The binder covers a mostly helical patch on a bacterial AAA+ ATPase domain-containing protein. Small and aliphatic side chains line the patch, with aromatic residues at one end and several arginines around it.

Target sequence: MLAHFRETSIMTDLVDTAHQPKPTGDIDALHNGLAVPLPEDGPWPEALHLFGERESWAVKAAEAAGRPLLVRGEPGTGKSQLARAVACFTGRLFIPQVVHSRTEPEDLKWQFDAVARLGEAQALGAIGPTKLGKSWGRNRIDRGSLRPERFLTPGPLWWAFDYAGAEQQNARCHHPCSPPNTELGDPERGVVLLIDEIDKAEADLPNGLLEVLGNRGFSVPYRREPVCRHRDRPVLVLITTNEERELPGAFVRRCLVLRLELEKEETAFIDQLAERGARHFPRDTCDLIRRQVACMLWKERGPAKSAGLTPPGQAEYLDILRALAHLTEDVENSKQRVGKQLDLLEKIADFALIKKPPDA

The starting design is an 86-residue minibinder: HDRDDDRDDDRDRRRRRQQRRRRIERIAERLLESNRSGNHEEVIELIDELIELLFERYDDDDDDDDDDEEQRLFDDLIDALRRERR

Predicted complex (target, then binder):
Amino acid sequence: MLAHFRETSIMTDLVDTAHQPKPTGDIDALHNGLAVPLPEDGPWPEALHLFGERESWAVKAAEAAGRPLLVRGEPGTGKSQLARAVACFTGRLFIPQVVHSRTEPEDLKWQFDAVARLGEAQALGAIGPTKLGKSWGRNRIDRGSLRPERFLTPGPLWWAFDYAGAEQQNARCHHPCSPPNTELGDPERGVVLLIDEIDKAEADLPNGLLEVLGNRGFSVPYRREPVCRHRDRPVLVLITTNEERELPGAFVRRCLVLRLELEKEETAFIDQLAERGARHFPRDTCDLIRRQVACMLWKERGPAKSAGLTPPGQAEYLDILRALAHLTEDVENSKQRVGKQLDLLEKIADFALIKKPPDA
Amino acid sequence: HDRDDDRDDDRDRRRRRQQRRRRIERIAERLLESNRSGNHEEVIELIDELIELLFERYDDDDDDDDDDEEQRLFDDLIDALRRERR
């Protein structure tokens, strides 16, 4: 139930009390209405996640089936936050991986710094044989620093499947990668792996992941033994898409699918966004502002859809609220701040809501 | 000693240096293309090939200028590969 402004304040107070908290650690305890505080974690800001009915069951079903959860929806609907919230609630290690247009399946498993290895080889070759030991020196050149394992760093799937093995491999490298942050989650409890925005890459990425996501492990170069899932530590894989590119049907069939959709009825849409705005900007915006922005967003979605354009979504909604909050942060009187935010909204809203190029 | 034999040896040595240099340059060109396209498997294979060439160097050429020129070629290749990784 989305609360009136006072109810939202009461909910914030309850979250603050729970912020001192003992997560249950059991994924089966996820339920509708569960509030999970998300502490600041590097680039991830402090937040609160409120689990819904469908989210809770989708995550539990994916865990029980041993299948990835593909989370579909428009940008900014909380897809990535869901993965983070599950990790925080269960005390599992959170491993995020953002997909880029050039991301290849191998990038998620391992990286091999062949250029650094060539540089090391060149440096050894520059020492060269001496006059005394040309043939002798060549036979005595120590190539231990050229061993492939010195240049093989684990990717996120490797860390997720076998944290201890990844740590050992990483320690052998001349230039180890930064390990996953274990300050907030424990790999002994398991891992939540987020593959974020998989639709940014070409179909080669989801197709290349079919094997890994369905199997107990994967091969890596220069090693005889594959990297395998730990038998006793669950790995829950959440994969997000903004649906900007179709995914291969074989890949989708490998996953359970959760759709996070904006409501299709005006009143429910406005209530939905106003609740989300309250989660992000509880003190810097009021319910009137949150609802006004949601109403304007609703009015722009229809025309954009009819024109075949991507309609403005939750991301644009939150951008406007953020701008209003920042542009009025020096206004101490709350009534004056609301008034100024209303005035500014008329000046800035179209920059976020209207993406169609002007008619030539 | 025989002048014709000395010139034949010099010509053969120069030919072998040119062939080695051309092989390195061909592999380097393919390597830059594969690196740009994200073909990780081919990049690894081509670098393995270059590493083997580095350690196959023949001592029947005592000319240090050849070693310096080859070092510069590898330095330039490594710099180019690093620029593309940014």
């Amino acid at each position: 139930m989305l609360a009136h402004f006072r109810e939202t304040s009461i909910m914030t107070d309850l979250v603050d009390t729970a912020h001192q908290p003992k997560p249950t650690g059991d994924i089966d305890a996820l339920h509708n209405g569960l509030a999970v505080p998300l502490p600041e974690d590097g680039p991830w800001p402090e937040a609160l996640h409120l689990f819904g009915e469908r989210e809770s069951w989708a995550v539990k079903a994916a865990e029980a089936a041993g299948r990835p959860l593909l989370v579909r929806g428009e940008p900014g609907t909380g897809k990535s936050q869901l993965a983070r919230a599950v990790a925080c609630f269960t005390g599992r290690l959170f491993i995020p991986q953002v997909v880029h247009s050039r991301t290849e399946p191998e990038d998620l498993k391992w990286q091999f710094d062949a250029v650094a290895r060539l540089g090391e080889a060149q440096a050894l070759g520059a020492i060269g044989p001496t006059k005394l030991g040309k043939s002798w020196g060549r036979n005595r050149i120590d190539r231990g620093s050229l061993r492939p394992e010195r240049f093989l760093t684990p990717g996120p799937l490797w860390w997720a499947f076998d944290y201890a093995g990844a740590e050992q491999q990483n320690a052998r490298c001349h230039h180890p990668c930064s390990p996953p942050n274990t300050e907030l989650g424990d790999p002994e409890r398991g891992v939540v792996l987020l593959i974020d925005e998989i639709d940014k890459a070409e179909a080669d990425l989801p197709n290349g992941l079919l094997e890994v996501l369905g199997n107990r492990g994967f091969s890596v170069p220069y090693r005889r033994e594959p990297v395998c899932r730990h038998r006793d530590r669950p790995v829950l894989v959440l994969i997000t898409t903004n649906e900007e590119r179709e995914l291969p049907g074989a890949f989708v069939r490998r996953c359970l699918v959760l759709r996070l959709e904006l409501e299709k009825e005006e009143t429910a849409f406005i209530d939905q966004l106003a609740e989300r705005g309250a989660r992000h900007f509880p003190r810097d915006t009021c319910d009137l502002i949150r609802r006004q922005v949601a109403c304007m967003l609703w009015k722009e979605r229809g025309p954009a859809k009819s024109a075949g354009l991507t309609p403005p979504g939750q991301a644009e909604y939150l951008d406007i609220l953020r701008a209003l909050a920042h542009l009025t942060e020096d206004v101490e009187n709350s009534k004056q701040r609301v008034g100024k935010q209303l005035d500014l909204l008329e000046k800035i809203a179209d920059f976020a809501l209207i993406k169609k190029p002007p008619d030539a | 000693h025989d002048r014709d034999d000395d010139r034949d040896d010099d010509r053969d040595r120069r030919r072998r240096r040119q062939q080695r240099r051309r092989r390195i340059e061909r592999i380097a060109e393919r390597l830059l293309e594969s690196n740009r396209s994200g073909n990780h498997e081919e990049v690894i294979e081509l670098i393995d090939e270059l590493i083997e060439l580095l350690f196959e160097r023949y001592d029947d050429d005592d000319d240090d200028d050849d070693d310096d020129e080859e070092q510069r070629l590898f330095d330039d290749l490594i710099d180019a590969l690093r620029r593309e990784r940014r």

Binder helix 2 runs from the target's aromatic W110, F112 and Y222, across L118 and A121, to I141, R143 and L146. Binder helix 3 lies alongside, over the target's V115, L118 and Q122.

All structures and changes in binding described here come from computation, not experiment. Each step swaps binder residues in the reference, the best design so far.

## Step 1: D48T and L81F

Binder D48 forms a salt bridge with target R117 and a hydrogen bond to Y222, while binder L81 rests on target V115. The pair of swaps is predicted to be deleterious. T48 keeps only a hydrogen bond to R117, F81 still meets V115, and the binder shifts. Losing the charge pair is a plausible cost, though either swap could be responsible.

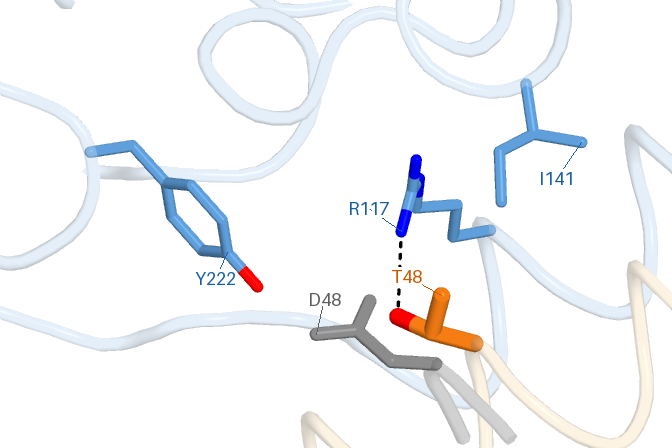
D48T near target R117, I141 and Y222, with the old side chain gray, the new one orange and target residues blue. The close-ups each come from a single predicted structure, whose polar contacts are dashed; the text counts only contacts that most of the models share.

## Step 2: I51W

Binder I51, in helix 2, nestles among target R117, L118 and A121. With tryptophan there, the design is predicted to bind far worse. No reliable bound arrangement emerges, perhaps because the indole is too large for this space.

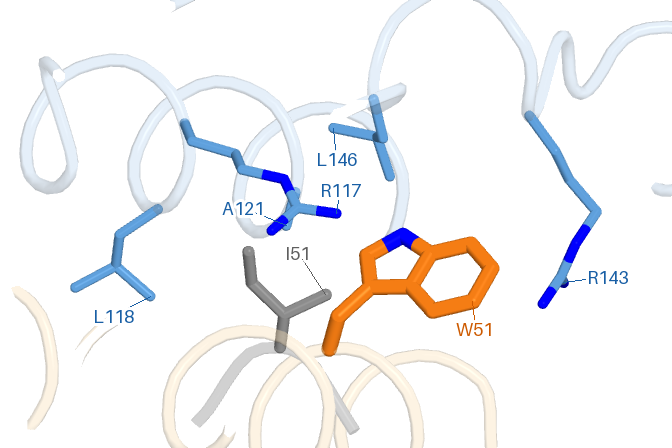
I51W beside target R117, L118, A121, R143 and L146.

## Step 3: L50I and I51E

Both original residues touch target L118, and I51 also reaches R117 and A121. This variant underperforms badly in silico, and its placement is uncertain. Burying a carboxylate at a nonpolar site is a likely penalty, although L50I may contribute.

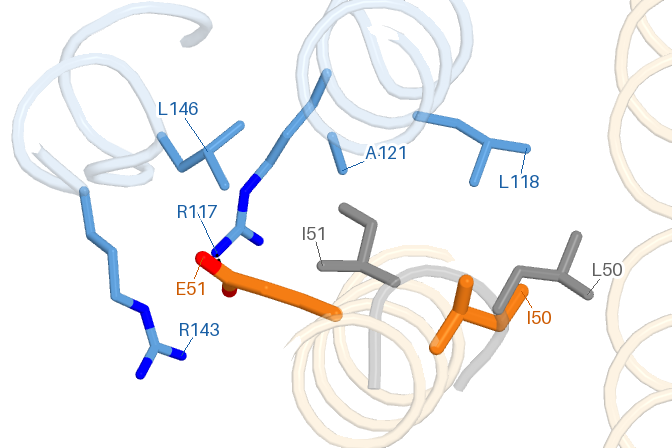
I51E and L50I with target R117, L118, A121, R143 and L146.

## Step 4: R57L

R57, in a binder loop, only grazes target G125. The swap is predicted to be neutral. L57 finds no lasting partner, and the binder shifts, gaining some contacts and losing others. The arginine appears dispensable, and the reference stands.

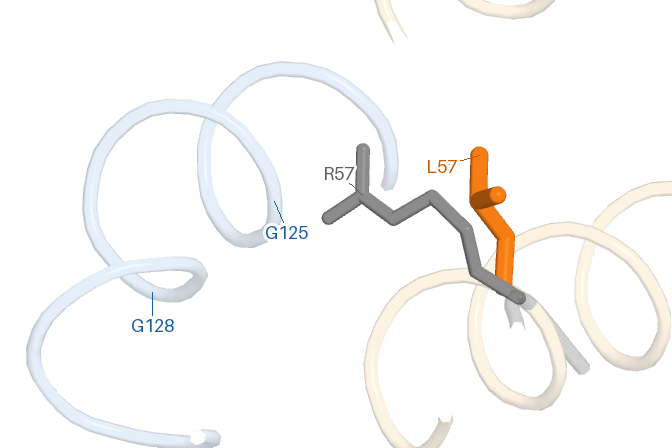
R57L near target G125 and G128.

## Step 5: L81Q

On binder helix 3, L81 leans against target V115. Glutamine proves inferior by the score, and the complex cannot be modelled with confidence. A polar amide is probably a poor partner for valine's methyl groups.

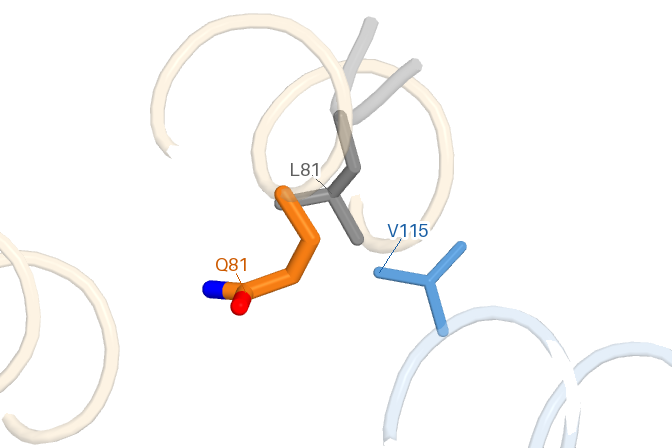
L81Q opposite target V115.

## Step 6: R36K and R57Q

R36, in binder helix 1, has no stable contact, and R57 just brushes target G125. Predicted binding is essentially unchanged. Neither replacement engages the target, as suits positions outside the interface core, and neither is kept.

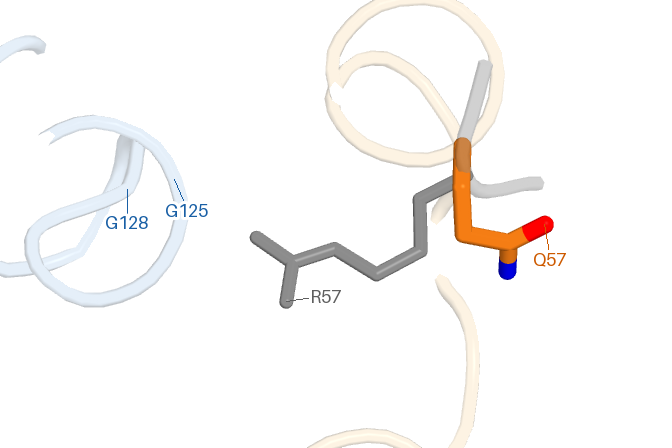
R57Q near target G125 and G128.

## Step 7: E41L and D67V

Neither E41 in binder helix 2 nor D67 in helix 3 holds a steady contact. Together the swaps are predicted to be beneficial, and both enter the reference. L41 now lies against target W110, V67 stays clear, and binder Y58 gains target P129 and R138. Leucine covering an indole is an attractive explanation, but the two swaps are not tested separately.

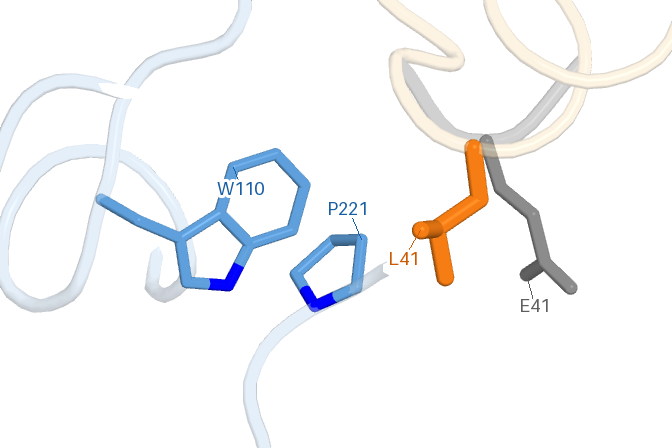
E41L with target W110 and P221.

## Step 8: I44A and F55W

Binder I44 contacts target W110, F112 and Y222. Further along helix 2, F55 contacts target A121, L124, R143 and L146. The variant is far inferior by the score. A44 retains only F112, and W55 only R143 and L146. Alanine seems too short to span the aromatic cluster and tryptophan may fit poorly, so both ends of the helix may suffer.

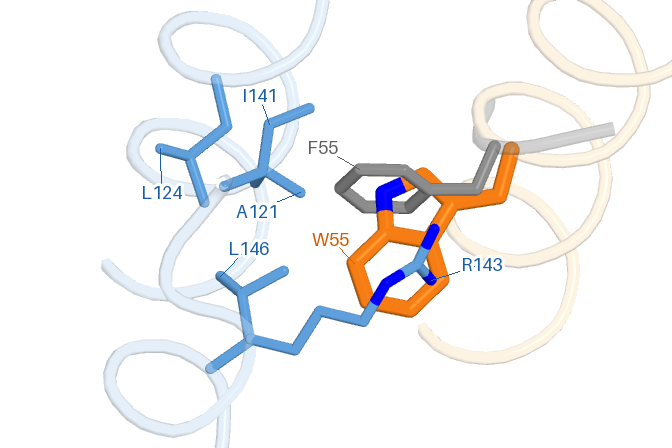
F55W among target A121, L124, I141, R143 and L146.

## Step 9: F55Y

This swap adds a hydroxyl to the ring lying against target A121, L124, R143 and L146. The design is predicted to bind worse. Y55 keeps R143 and L146 but trades A121 and L124 for I141. The site appears to prefer a ring with no extra bulk or polarity.

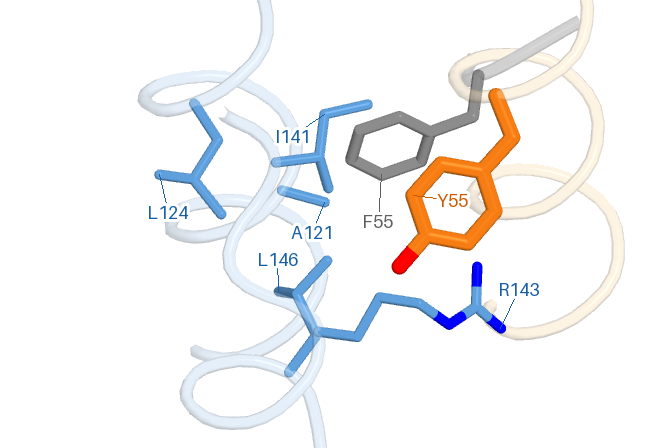
F55Y among target A121, L124, I141, R143 and L146.

## Step 10: L41I and D62Q

Binder L41 covers target W110, while loop residue D62 has no regular partner. The predicted effect is neutral, so the reference stays. I41 preserves the W110 contact and Q62 remains unengaged, suggesting that either aliphatic isomer serves at position 41.

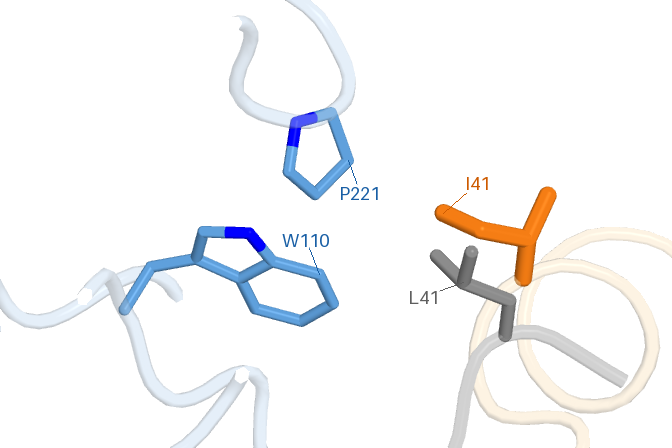
L41I with target W110 and P221.

## Step 11: L54F and D59S

L54, in binder helix 2, sits against target A121 and Q122; loop residue D59 makes no stable contact. The combination underperforms in silico. F54 exchanges A121 for G125, S59 skims target K134, and binder Y58 loses P129 and R138. The larger ring may disturb local packing, though D59S could also matter.

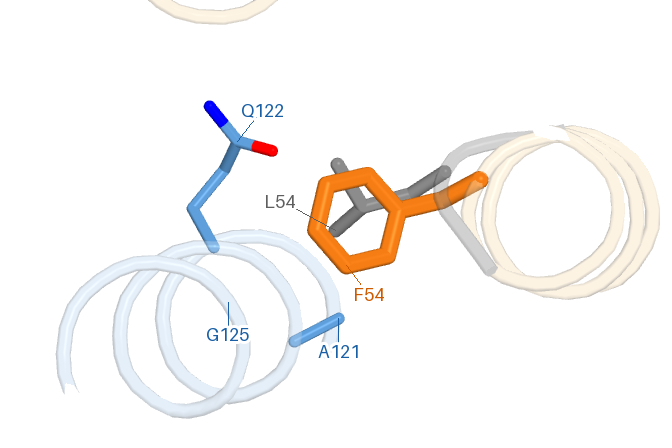
L54F beside target A121, Q122 and G125.

## Step 12: Y58E and D75Q

Binder Y58 touches target P129 and R138, and D75 in helix 3 hydrogen-bonds to target Q122. The variant is predicted to bind about as well as the reference, which is retained. E58 disengages and Q75 hardly reaches Q122, so the original contacts seem to contribute little.

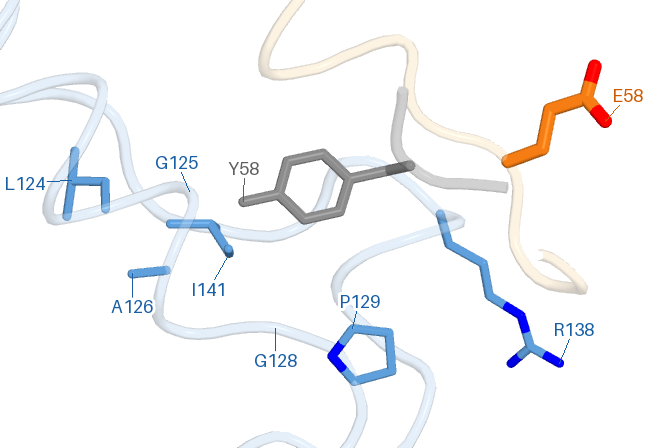
Y58E near target L124, G125, A126, G128, P129, R138 and I141.

## Step 13: G38K and L50M

Binder loop residue G38 has a glancing contact with target E104, and L50 lies on target L118. The score shows no real difference, and neither swap is adopted. K38 forms a salt bridge with E104 but also approaches target R102, so attraction and repulsion may cancel. M50 maintains the nonpolar contact with L118.

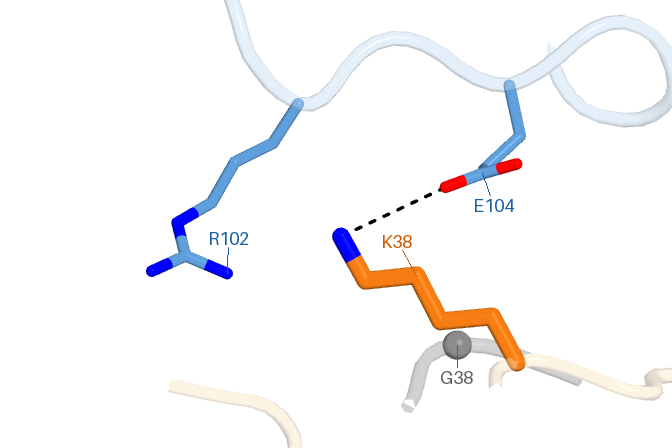
G38K with target R102 and E104.

## Step 14: H40Q and I47V

In binder helix 2, H40 hydrogen-bonds to target E104, and I47 contacts target A114, V115 and L118. This design outperforms the reference in silico and replaces it. Q40 meets target W110 and hydrogen-bonds to D107 and the F112 backbone. V47 keeps A114 and L118, gives up V115 and gains F112 and R117. New polar bonds or a snugger fit could explain the gain; neither swap can be credited alone.

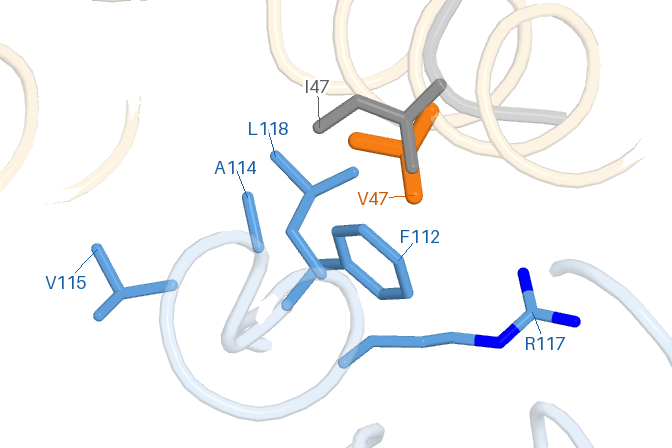
I47V among target F112, A114, V115, R117 and L118.

## Step 15: L50Y

Binder L50 touches only target L118. Tyrosine is predicted to bind better and joins the reference. Y50 has the same partner, but binder I51 gains target L118 and L146, and binder L54 moves from target A121 to A126, while some other contacts lapse. The broad ring may cover L118 more fully and reseat the helix.

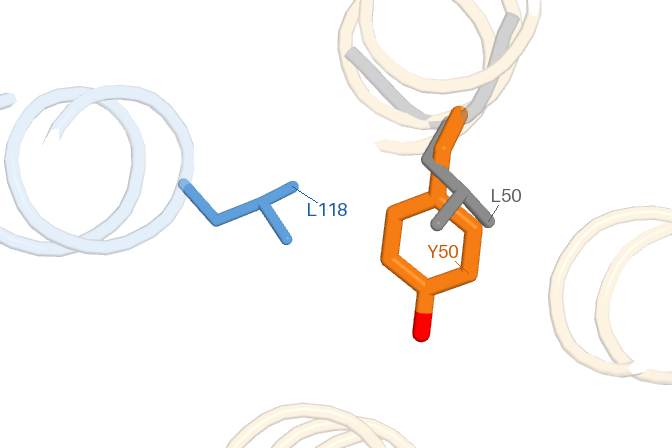
L50Y against target L118.

## Step 16: R57K and L81I

Binder R57 now has no lasting contact, and L81 still meets target V115. The pair is predicted to be strongly deleterious. K57 stays unengaged and I81 keeps V115, while binder I51 loses target L118. These contacts hardly explain so large a drop. Since position 57 tolerated other swaps, suspicion falls on isoleucine, whose β-branching may suit this helical site poorly.

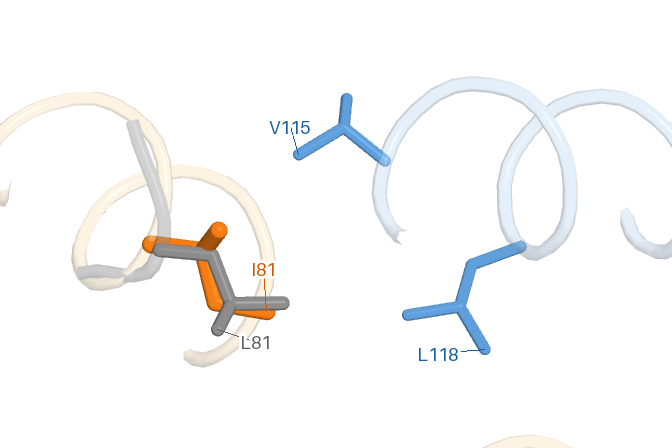
L81I near target V115 and L118.

## The resulting design

The best design is that of step 15, carrying H40Q, E41L, I47V, L50Y and D67V. It is predicted to bind far better than the start, with a confidently modelled interface.

Final sequence: HDRDDDRDDDRDRRRRRQQRRRRIERIAERLLESNRSGNQLEVIELVDEYIELLFERYDDDDDDDDVDEEQRLFDDLIDALRRERR

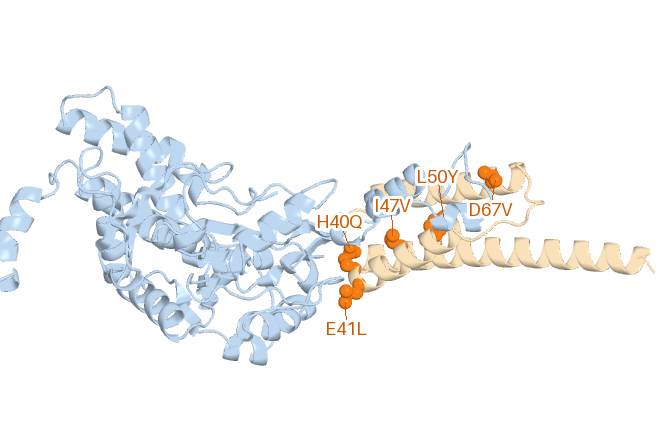
The final complex, with the target pale blue, the binder pale orange and side chains that differ from the start as orange spheres.

## What this target wants

The predictions favor a largely nonpolar stripe along binder helix 2. Leucine or isoleucine at 41, with Q40 and I44, covers the target's aromatic end around W110. V47, Y50 and I51 surround target L118, followed by L54 and an unsubstituted phenyl ring at 55 against target R143 and L146. Acidic D48 and E52 pair with target R117 and R143. On binder helix 3, F74 and I78 add cover for target L118, and leucine is the favored partner for V115 at position 81.

The predictions argue against tryptophan at 51, tyrosine at 55 and glutamine at 81. Paired swaps also cast doubt, less directly, on alanine at 44, threonine at 48, glutamate at 51, phenylalanine at 54, tryptophan at 55, and phenylalanine or isoleucine at 81. The swaps tried at peripheral positions 36, 38, 58 and 62 offer no predicted gain.